# Nanobody substitutions against the hydroxylase Sde_2812

The target is the Fe2OG dioxygenase domain of Sde_2812, a PKHD-type hydroxylase from Saccharophagus degradans.

Target sequence: KIFPPLFNCYQGGRSFGVHVDNAIRQVPGTPVKVRTDISMTLFLSEPDEYEGGELVIEDTYGSQSVKLAAGDMVLYPATSLHSVTPVTKGRRLASFFWLQS

Starting nanobody, numbered sequentially along the chain: EVQLVESGGGLVQAGDSLRLSCTASGRLSSIFNMAWFRQAPGKEREFVSVIRIGVGSTDYADSVRGRFSISADSAKNTVYLQMNSLKPEDTAVYYCAVINPILFSRRYRPSDFDHWGQGTQVTVSS

Here is the predicted structure of the unmutated complex.
Amino acid sequence: KIFPPLFNCYQGGRSFGVHVDNAIRQVPGTPVKVRTDISMTLFLSEPDEYEGGELVIEDTYGSQSVKLAAGDMVLYPATSLHSVTPVTKGRRLASFFWLQS
Amino acid sequence: EVQLVESGGGLVQAGDSLRLSCTASGRLSSIFNMAWFRQAPGKEREFVSVIRIGVGSTDYADSVRGRFSISADSAKNTVYLQMNSLKPEDTAVYYCAVINPILFSRRYRPSDFDHWGQGTQVTVSS
């Protein structure tokens, strides 16, 4: 089960602070709610198209910084803290989705 | 912290099979990649295979696809690499590696992985 994807574009020093994703989300336009167990990020910009913009994932196992090629994807537990570092040059385009496992 | 212990390497002849093991201990996410890389003399470390624990999918470098098989025993935190139809060009030190988020990537680089074992030598004679 996959929650419909969201898209964002970061530029001009924009960032996203440390947070965890919502545990239950409502499917837009319906009364249906989905438990979000896994967070997914699909990278849509190439790493050399922007500076910064690393996805930092933190949990009890430690911390990992992720910046993948366009078309690549990372999955991590929805309960993990995560952030996106400031995009200081260029544009970072990505899609986010959530999966009930 | 995560510790990785490889075993199962050795000297074999071309055409033989060998099974490598990697046991992980320490703090691990409920989902993570376990991967095998190898480094031949004078070469850079290269991706061999990955298994995505928690999801169950696998992937292989083209040079080993169809000959190598990766599997896991989740109860023992152990990953196996079954290597069949070995060739002299498979000679290398084989390293086990872990990264706690799962990556689906067209190219796995050594820099993507946090934790590494010490390696186990596989030598395939002609």
């Amino acid at each position: 089960k996959i929650f419909p994807p969201l898209f964002n574009c970061y530029q001009g020093g924009r960032s996203f602070g440390v947070h965890v994703d919502n545990a239950i989300r409502q499917v837009p336009g319906t009364p249906v709610k989905v438990r979000t167990d896994i967070s997914m990020t699909l990278f849509l910009s190439e790493p050399d198209e922007y500076e910064g913009g690393e996805l930092v994932i933190e949990d009890t196992y430690g911390s990992q910084s992720v910046k993948l090629a366009a078309g690549d994807m990372v999955l991590y537990p929805a309960t993990s803290l995560h952030s996106v570092t400031p995009v200081t040059k260029g544009r970072r385009l990505a899609s986010f989705f959530w999966l009930q496992s | 912290e995560v510790q990785l212990v490889e075993s199962g390497g050795g000297l074999v002849q071309a055409g033989d099979s060998l099974r490598l093991s990697c046991t992980a201990s320490g703090r691990l996410s409920s989902i993570f990649n376990m991967a095998w890389f190898r480094q031949a003399p004078g070469k850079e470390r290269e991706f061999v295979s990955v298994i995505r624990i928690g999801v169950g999918s696998t992937d292989y470098a083209d040079s080993v696809r169809g000959r190598f098989s990766i599997s896991a025993d989740s109860a023992k935190n152990t990953v196996y690499l079954q290597m069949n139809s070995l060739k002299p060009e498979d000679t290398a030190v084989y390293y086990c590696a872990v990264i706690n988020p799962i990556l689906f990537s067209r190219r796995y680089r050594p820099s993507d992985f946090d934790h590494w074992g010490q390696g186990t030598q596989v030598t395939v004679s002609s």

All structures and changes in binding described here were computed, not measured.

## Round 1

Together, p.Phe104Tyr + p.Ser105Arg in the nanobody's CDR3 loop strengthened predicted binding. Tyr104 kept phenylalanine's backbone hydrogen bond to target Met73 and its packing against target Met73 and Leu75. Ser105 had hydrogen-bonded to target Asp72, whereas the longer, positive arginine formed a salt bridge there and reached target Leu68. Charge pairing plausibly helped, though neither substitution was tested alone. Both entered the parent sequence.

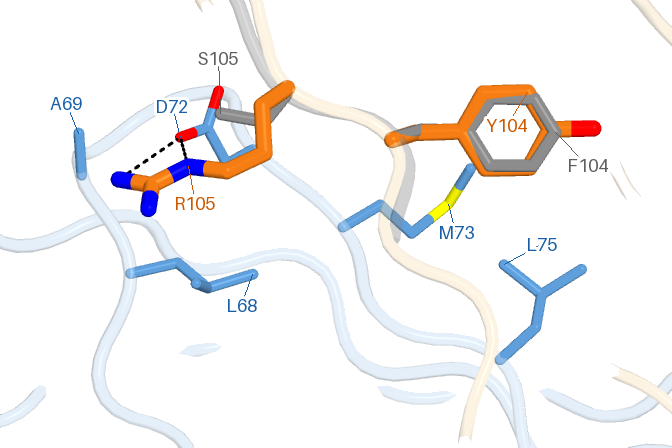
Substitutions p.Phe104Tyr + p.Ser105Arg near target Leu68, Asp72, Met73 and Leu75, with old side chains gray, new ones orange and target residues blue. Dashes in these pictures mark polar contacts in a single prediction; the discussion ignores those that don't recur across predictions.

## Round 2

With p.Ile99Leu in CDR3, predicted binding was far weaker. Ile99 had rested against target Gln64, but the variant could not be placed reliably on the target. Leucine differs only in where it branches, so precise shape may matter here. Ile99 stayed.

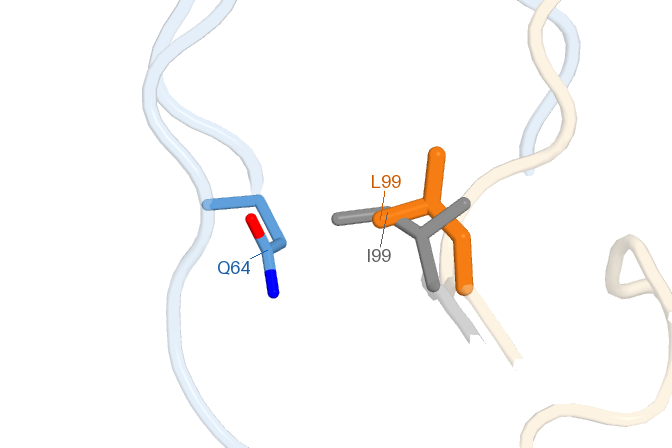
Substitution p.Ile99Leu beside target Gln64.

## Round 3

The CDR3 substitution p.Asp114Asn left predicted binding about the same. Asparagine preserved aspartate's hydrogen bond to target Gln64, although binder Ile99 lost contact with that residue. The negative charge seemed dispensable, but the parent sequence kept Asp114.

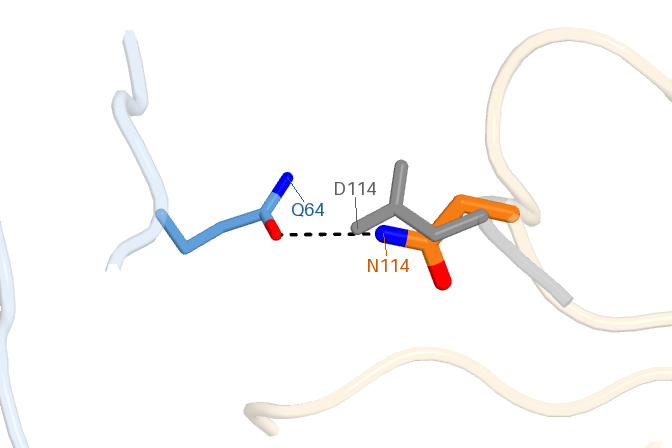
Substitution p.Asp114Asn beside target Gln64.

## Round 4

Predicted binding became much weaker with p.Tyr104Pro, and no dependable pose emerged. Tyr104 had paired its backbone with that of target Met73. Proline lacks an amide hydrogen and restricts the backbone, which probably disrupted this pairing, besides removing the aromatic packing surface.

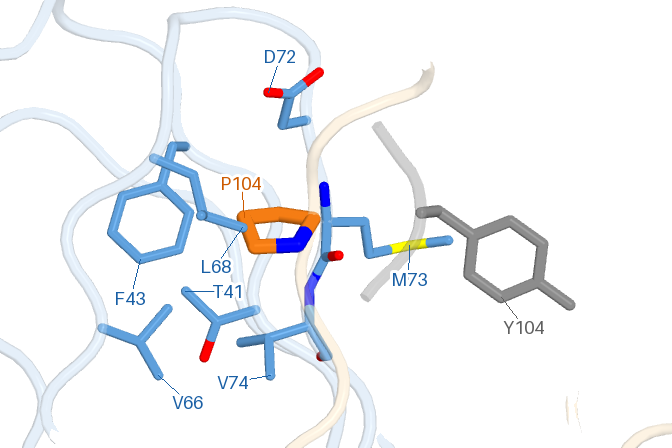
Substitution p.Tyr104Pro, laid onto the parent's pose, near target Asp72, Met73 and Val74.

## Round 5

The pair p.Ile99Ser + p.Asn100Val weakened predicted binding. Small, polar Ser99 made no lasting target contact. Val100 touched target Asp59 and Tyr61 but lacked the backbone hydrogen bond from Asn100 to target Gln64. Binder Arg27 also lost its hydrogen bond to the backbone of target Thr60. Either substitution could have been responsible, and neither was kept.

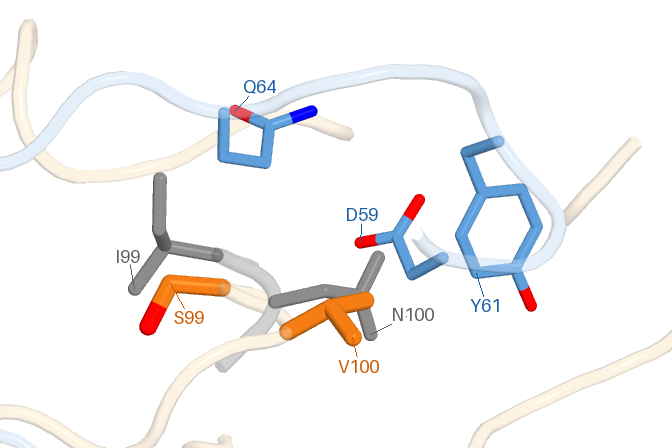
Substitutions p.Ile99Ser + p.Asn100Val near target Asp59, Tyr61 and Gln64.

## Round 6

In CDR1, p.Ile31Thr gave weaker predicted binding. Isoleucine had nestled against a largely hydrophobic patch formed by target Ile38, Leu75, Tyr76 and Pro77. Threonine only grazed these residues, and was probably too short and polar to cover them.

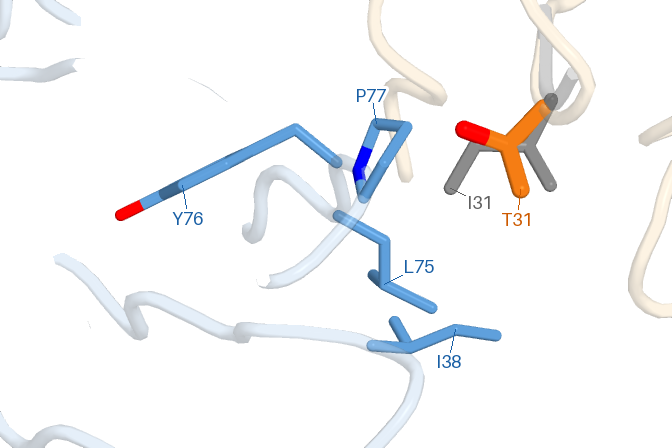
Substitution p.Ile31Thr with target Ile38, Leu75, Tyr76 and Pro77.

## Round 7

The CDR2 substitution p.Val55Ser made predicted binding far weaker, leaving the complex's arrangement uncertain. Val55 had only brushed target Ile38 and Leu75, so its contacts hardly explain so large an effect. It may have supported the loop's shape.

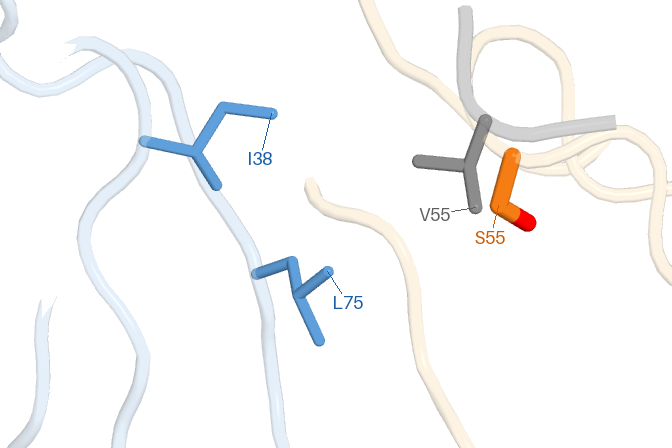
Substitution p.Val55Ser near target Ile38 and Leu75.

## Round 8

Predicted binding was weaker with p.Asn100Tyr + p.Arg105Asn. Tyr100 exchanged contacts with target Tyr61 and Gln64 for packing against target Asp59 and Pro77 and a hydrogen bond to target Ser80. Neutral Asn105 still touched target Asp72, but without the salt bridge or the reach to target Leu68. The new contacts apparently did not offset the losses, and the pair was dropped.

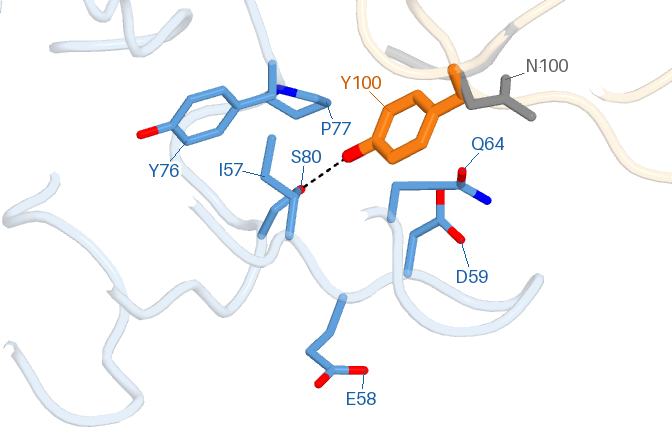
Substitution p.Asn100Tyr near target Asp59, Gln64, Pro77 and Ser80.

## Round 9

Combining p.Ile102Thr + p.Arg105Lys in CDR3 also weakened predicted binding. Thr102 retained both the backbone hydrogen bond and the packing with target Leu75, but brought a hydroxyl near that hydrophobic residue. Lys105, although positive, merely touched target Asp72, with no salt bridge or contact to target Leu68. The two effects could not be separated.

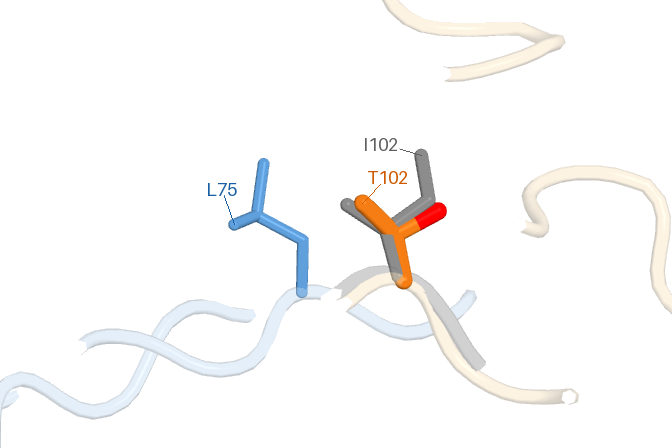
Substitution p.Ile102Thr beside target Leu75.

## Round 10

With p.Ser29Lys in CDR1, predicted binding was weaker. Serine had sat against target Tyr61, while lysine reached target Asp59 without forming a salt bridge. Binder Arg27, Ile99 and Asn100 lost contacts with target Thr60, Gln64 and Tyr61, respectively, suggesting that the long side chain unsettled its surroundings.

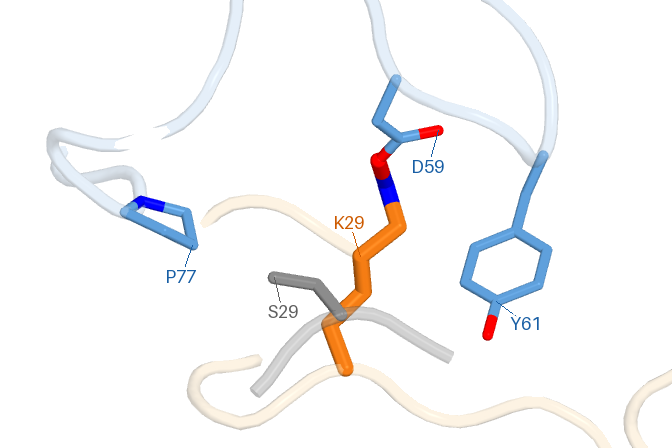
Substitution p.Ser29Lys near target Asp59, Tyr61 and Pro77.

## Round 11

The substitution p.Tyr104Leu weakened predicted binding. Leucine maintained the backbone bond to target Met73 and the packing on target Met73 and Leu75. However, binder Arg105 lost touch with target Leu68, and binder Arg106 lost its backbone hydrogen bond to target Asp72. An aromatic ring may hold this stretch in place better.

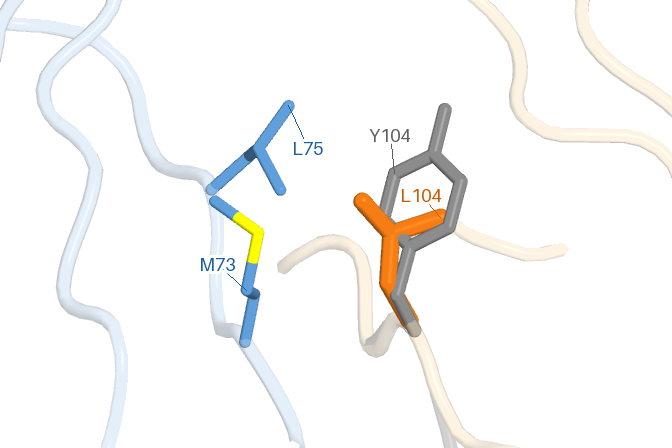
Substitution p.Tyr104Leu with target Met73 and Leu75.

## Round 12

Predicted binding grew stronger with p.Ile102Val. Valine made the same backbone hydrogen bond and packing contact with target Leu75, so the contacts do not explain the gain. Being one carbon smaller while still nonpolar, it may have fitted more comfortably. Val102 joined the parent sequence.

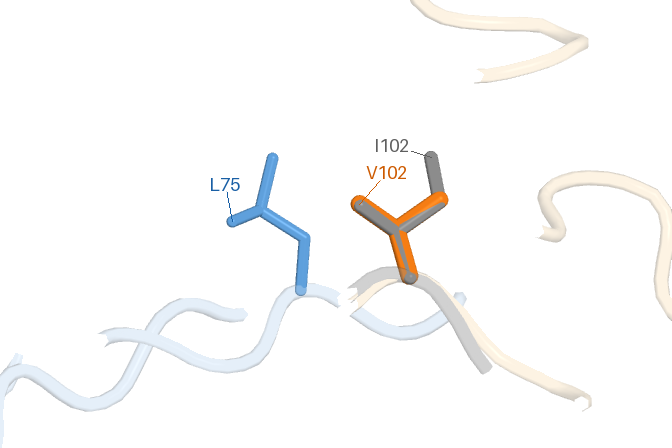
Substitution p.Ile102Val beside target Leu75.

## Round 13

The pair p.Ser29Leu + p.Pro101Met yielded weaker predicted binding. Leu29 touched target Pro77 instead of Tyr61. In CDR3, Met101 kept proline's contacts with target Ile57 and Gln64 but traded target Leu75 and Tyr76 for Val66 and Val74. Binder Asn100 lost its hold on target Tyr61 and Gln64. Extra bulk at either position could have displaced it, and neither substitution was retained.

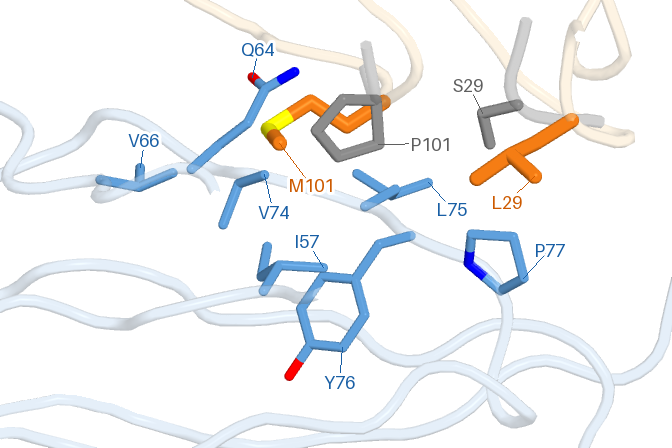
Substitutions p.Ser29Leu + p.Pro101Met near target Ile57, Gln64, Val66, Val74 and Pro77.

## Round 14

On its own, p.Pro101Val strengthened predicted binding. Valine packed against target Gln64 and Val74, giving up proline's contacts with target Ile57, Leu75 and Tyr76. Binder Leu103 gained contact with target Leu68, while binder Asn100 lost its backbone bond to target Gln64. These exchanges offer no clear explanation, but valine favors an extended backbone and may suit a segment lying along a target strand. Val101 was carried forward.

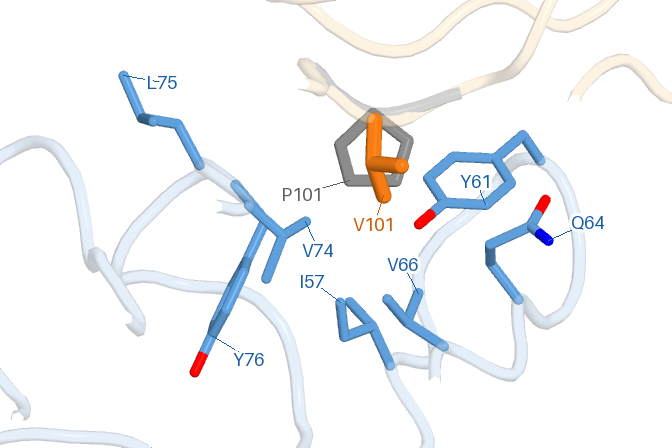
Substitution p.Pro101Val near target Ile57, Gln64, Val74, Leu75 and Tyr76.

## Round 15

Predicted binding was weaker after p.Ile31Phe. The ring touched target Ile38 and Pro77 but lost isoleucine's contacts with target Leu75 and Tyr76. Since smaller threonine had also fared worse, this patch seemed to select for shape as well as hydrophobicity.

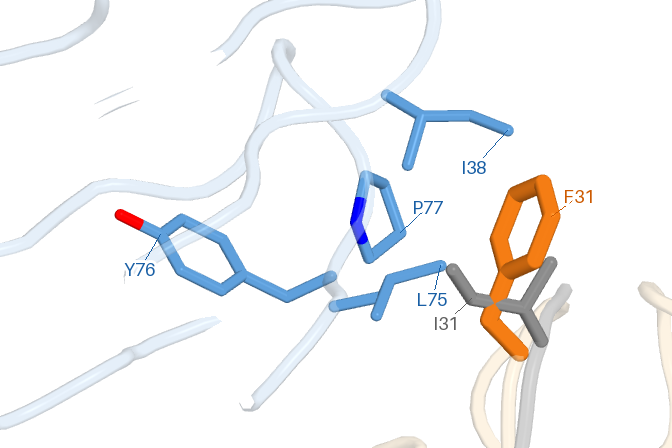
Substitution p.Ile31Phe with target Ile38, Leu75, Tyr76 and Pro77.

## Round 16

The substitution p.Arg105Phe left predicted binding far weaker, with no trustworthy model of the complex. Phenylalanine can replace neither arginine's salt bridge to target Asp72 nor serine's earlier hydrogen bond. A bulky nonpolar ring probably suited this acidic site poorly.

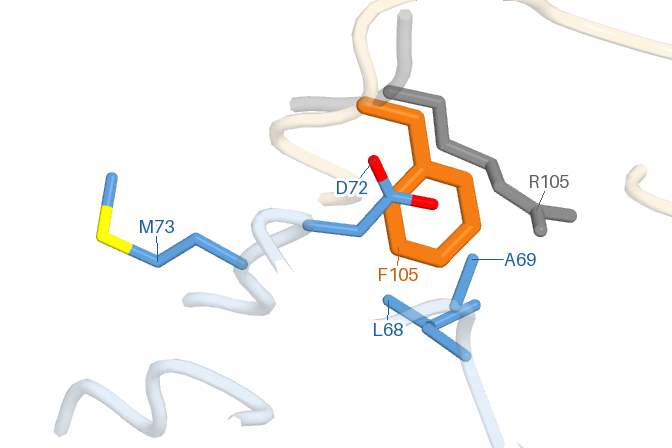
Substitution p.Arg105Phe, laid onto the parent's pose, near target Leu68 and Asp72.

## Round 17

With p.Ile99Leu + p.Arg105His, predicted binding was much weaker. Leu99 still packed against target Gln64. His105 hydrogen-bonded to target Asp72 but lost the salt bridge and the contact with target Leu68. Because p.Ile99Leu alone had been very costly in round 2, the drop cannot be assigned to histidine.

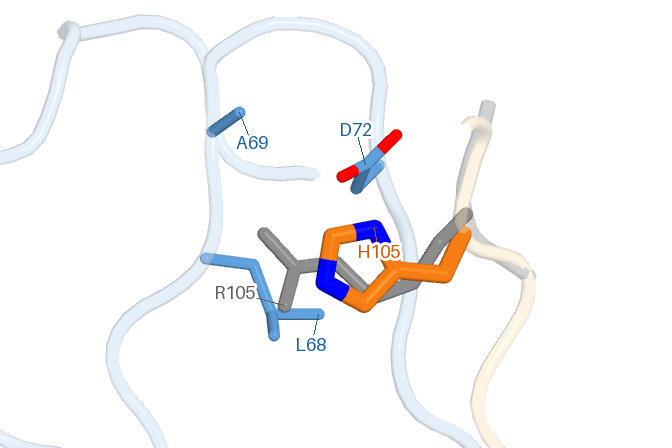
Substitution p.Arg105His near target Leu68, Ala69 and Asp72.

## Round 18

The pair p.Ile99His + p.Asp114Leu made predicted binding far weaker. His99 kept the packing on target Gln64 and added a hydrogen bond, while nonpolar Leu114 lost its bond and scarcely reached that residue. Binder Val101 gained contacts with target Ile57 and Tyr76, evidently without compensating. Either substitution may have caused the loss, and both were discarded.

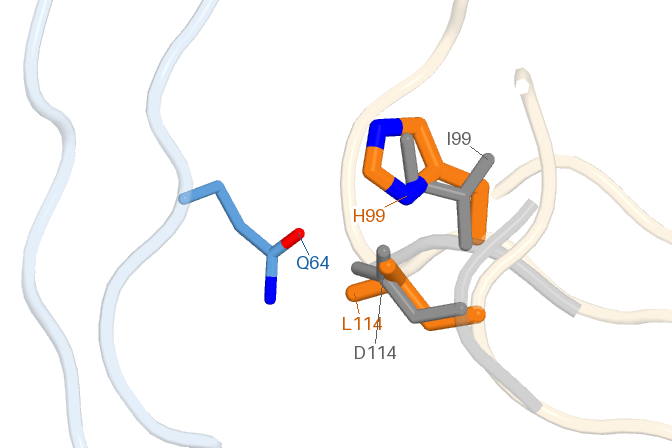
Substitutions p.Ile99His + p.Asp114Leu beside target Gln64.

## The final design and what the target favors

The best design came from round 14 and carried p.Pro101Val + p.Ile102Val + p.Phe104Tyr + p.Ser105Arg. Its predicted binding was far stronger than that of the starting nanobody, and its interface was modelled with confidence.

Final sequence: EVQLVESGGGLVQAGDSLRLSCTASGRLSSIFNMAWFRQAPGKEREFVSVIRIGVGSTDYADSVRGRFSISADSAKNTVYLQMNSLKPEDTAVYYCAVINVVLYRRRYRPSDFDHWGQGTQVTVSS

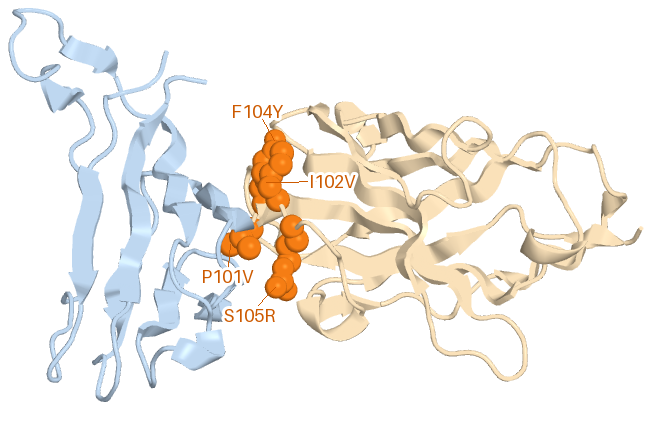
The whole final complex, with the target pale blue, the binder pale orange and side chains that differ from the start as orange spheres.

The predictions favor a CDR3 that lies along the target strand from Asp72 to Leu75, held by backbone hydrogen bonds from binder positions 102, 104 and 106. On the binder, they favor compact valines at 101 and 102, an aromatic ring at 104, and arginine at 105 to pair with target Asp72 while touching target Leu68. Binder Leu103, never varied, adds hydrophobic packing.

Away from that strand, the predictions favor binder Ile31 on the hydrophobic patch and a small residue at 29 beside target Tyr61, which binder Arg27 and Asn100 also touch. Facing target Gln64, they favor isoleucine at 99 and a hydrogen-bonding aspartate or asparagine at 114. They argue most strongly against proline at 104, phenylalanine at 105, leucine at 99 and serine in place of Val55.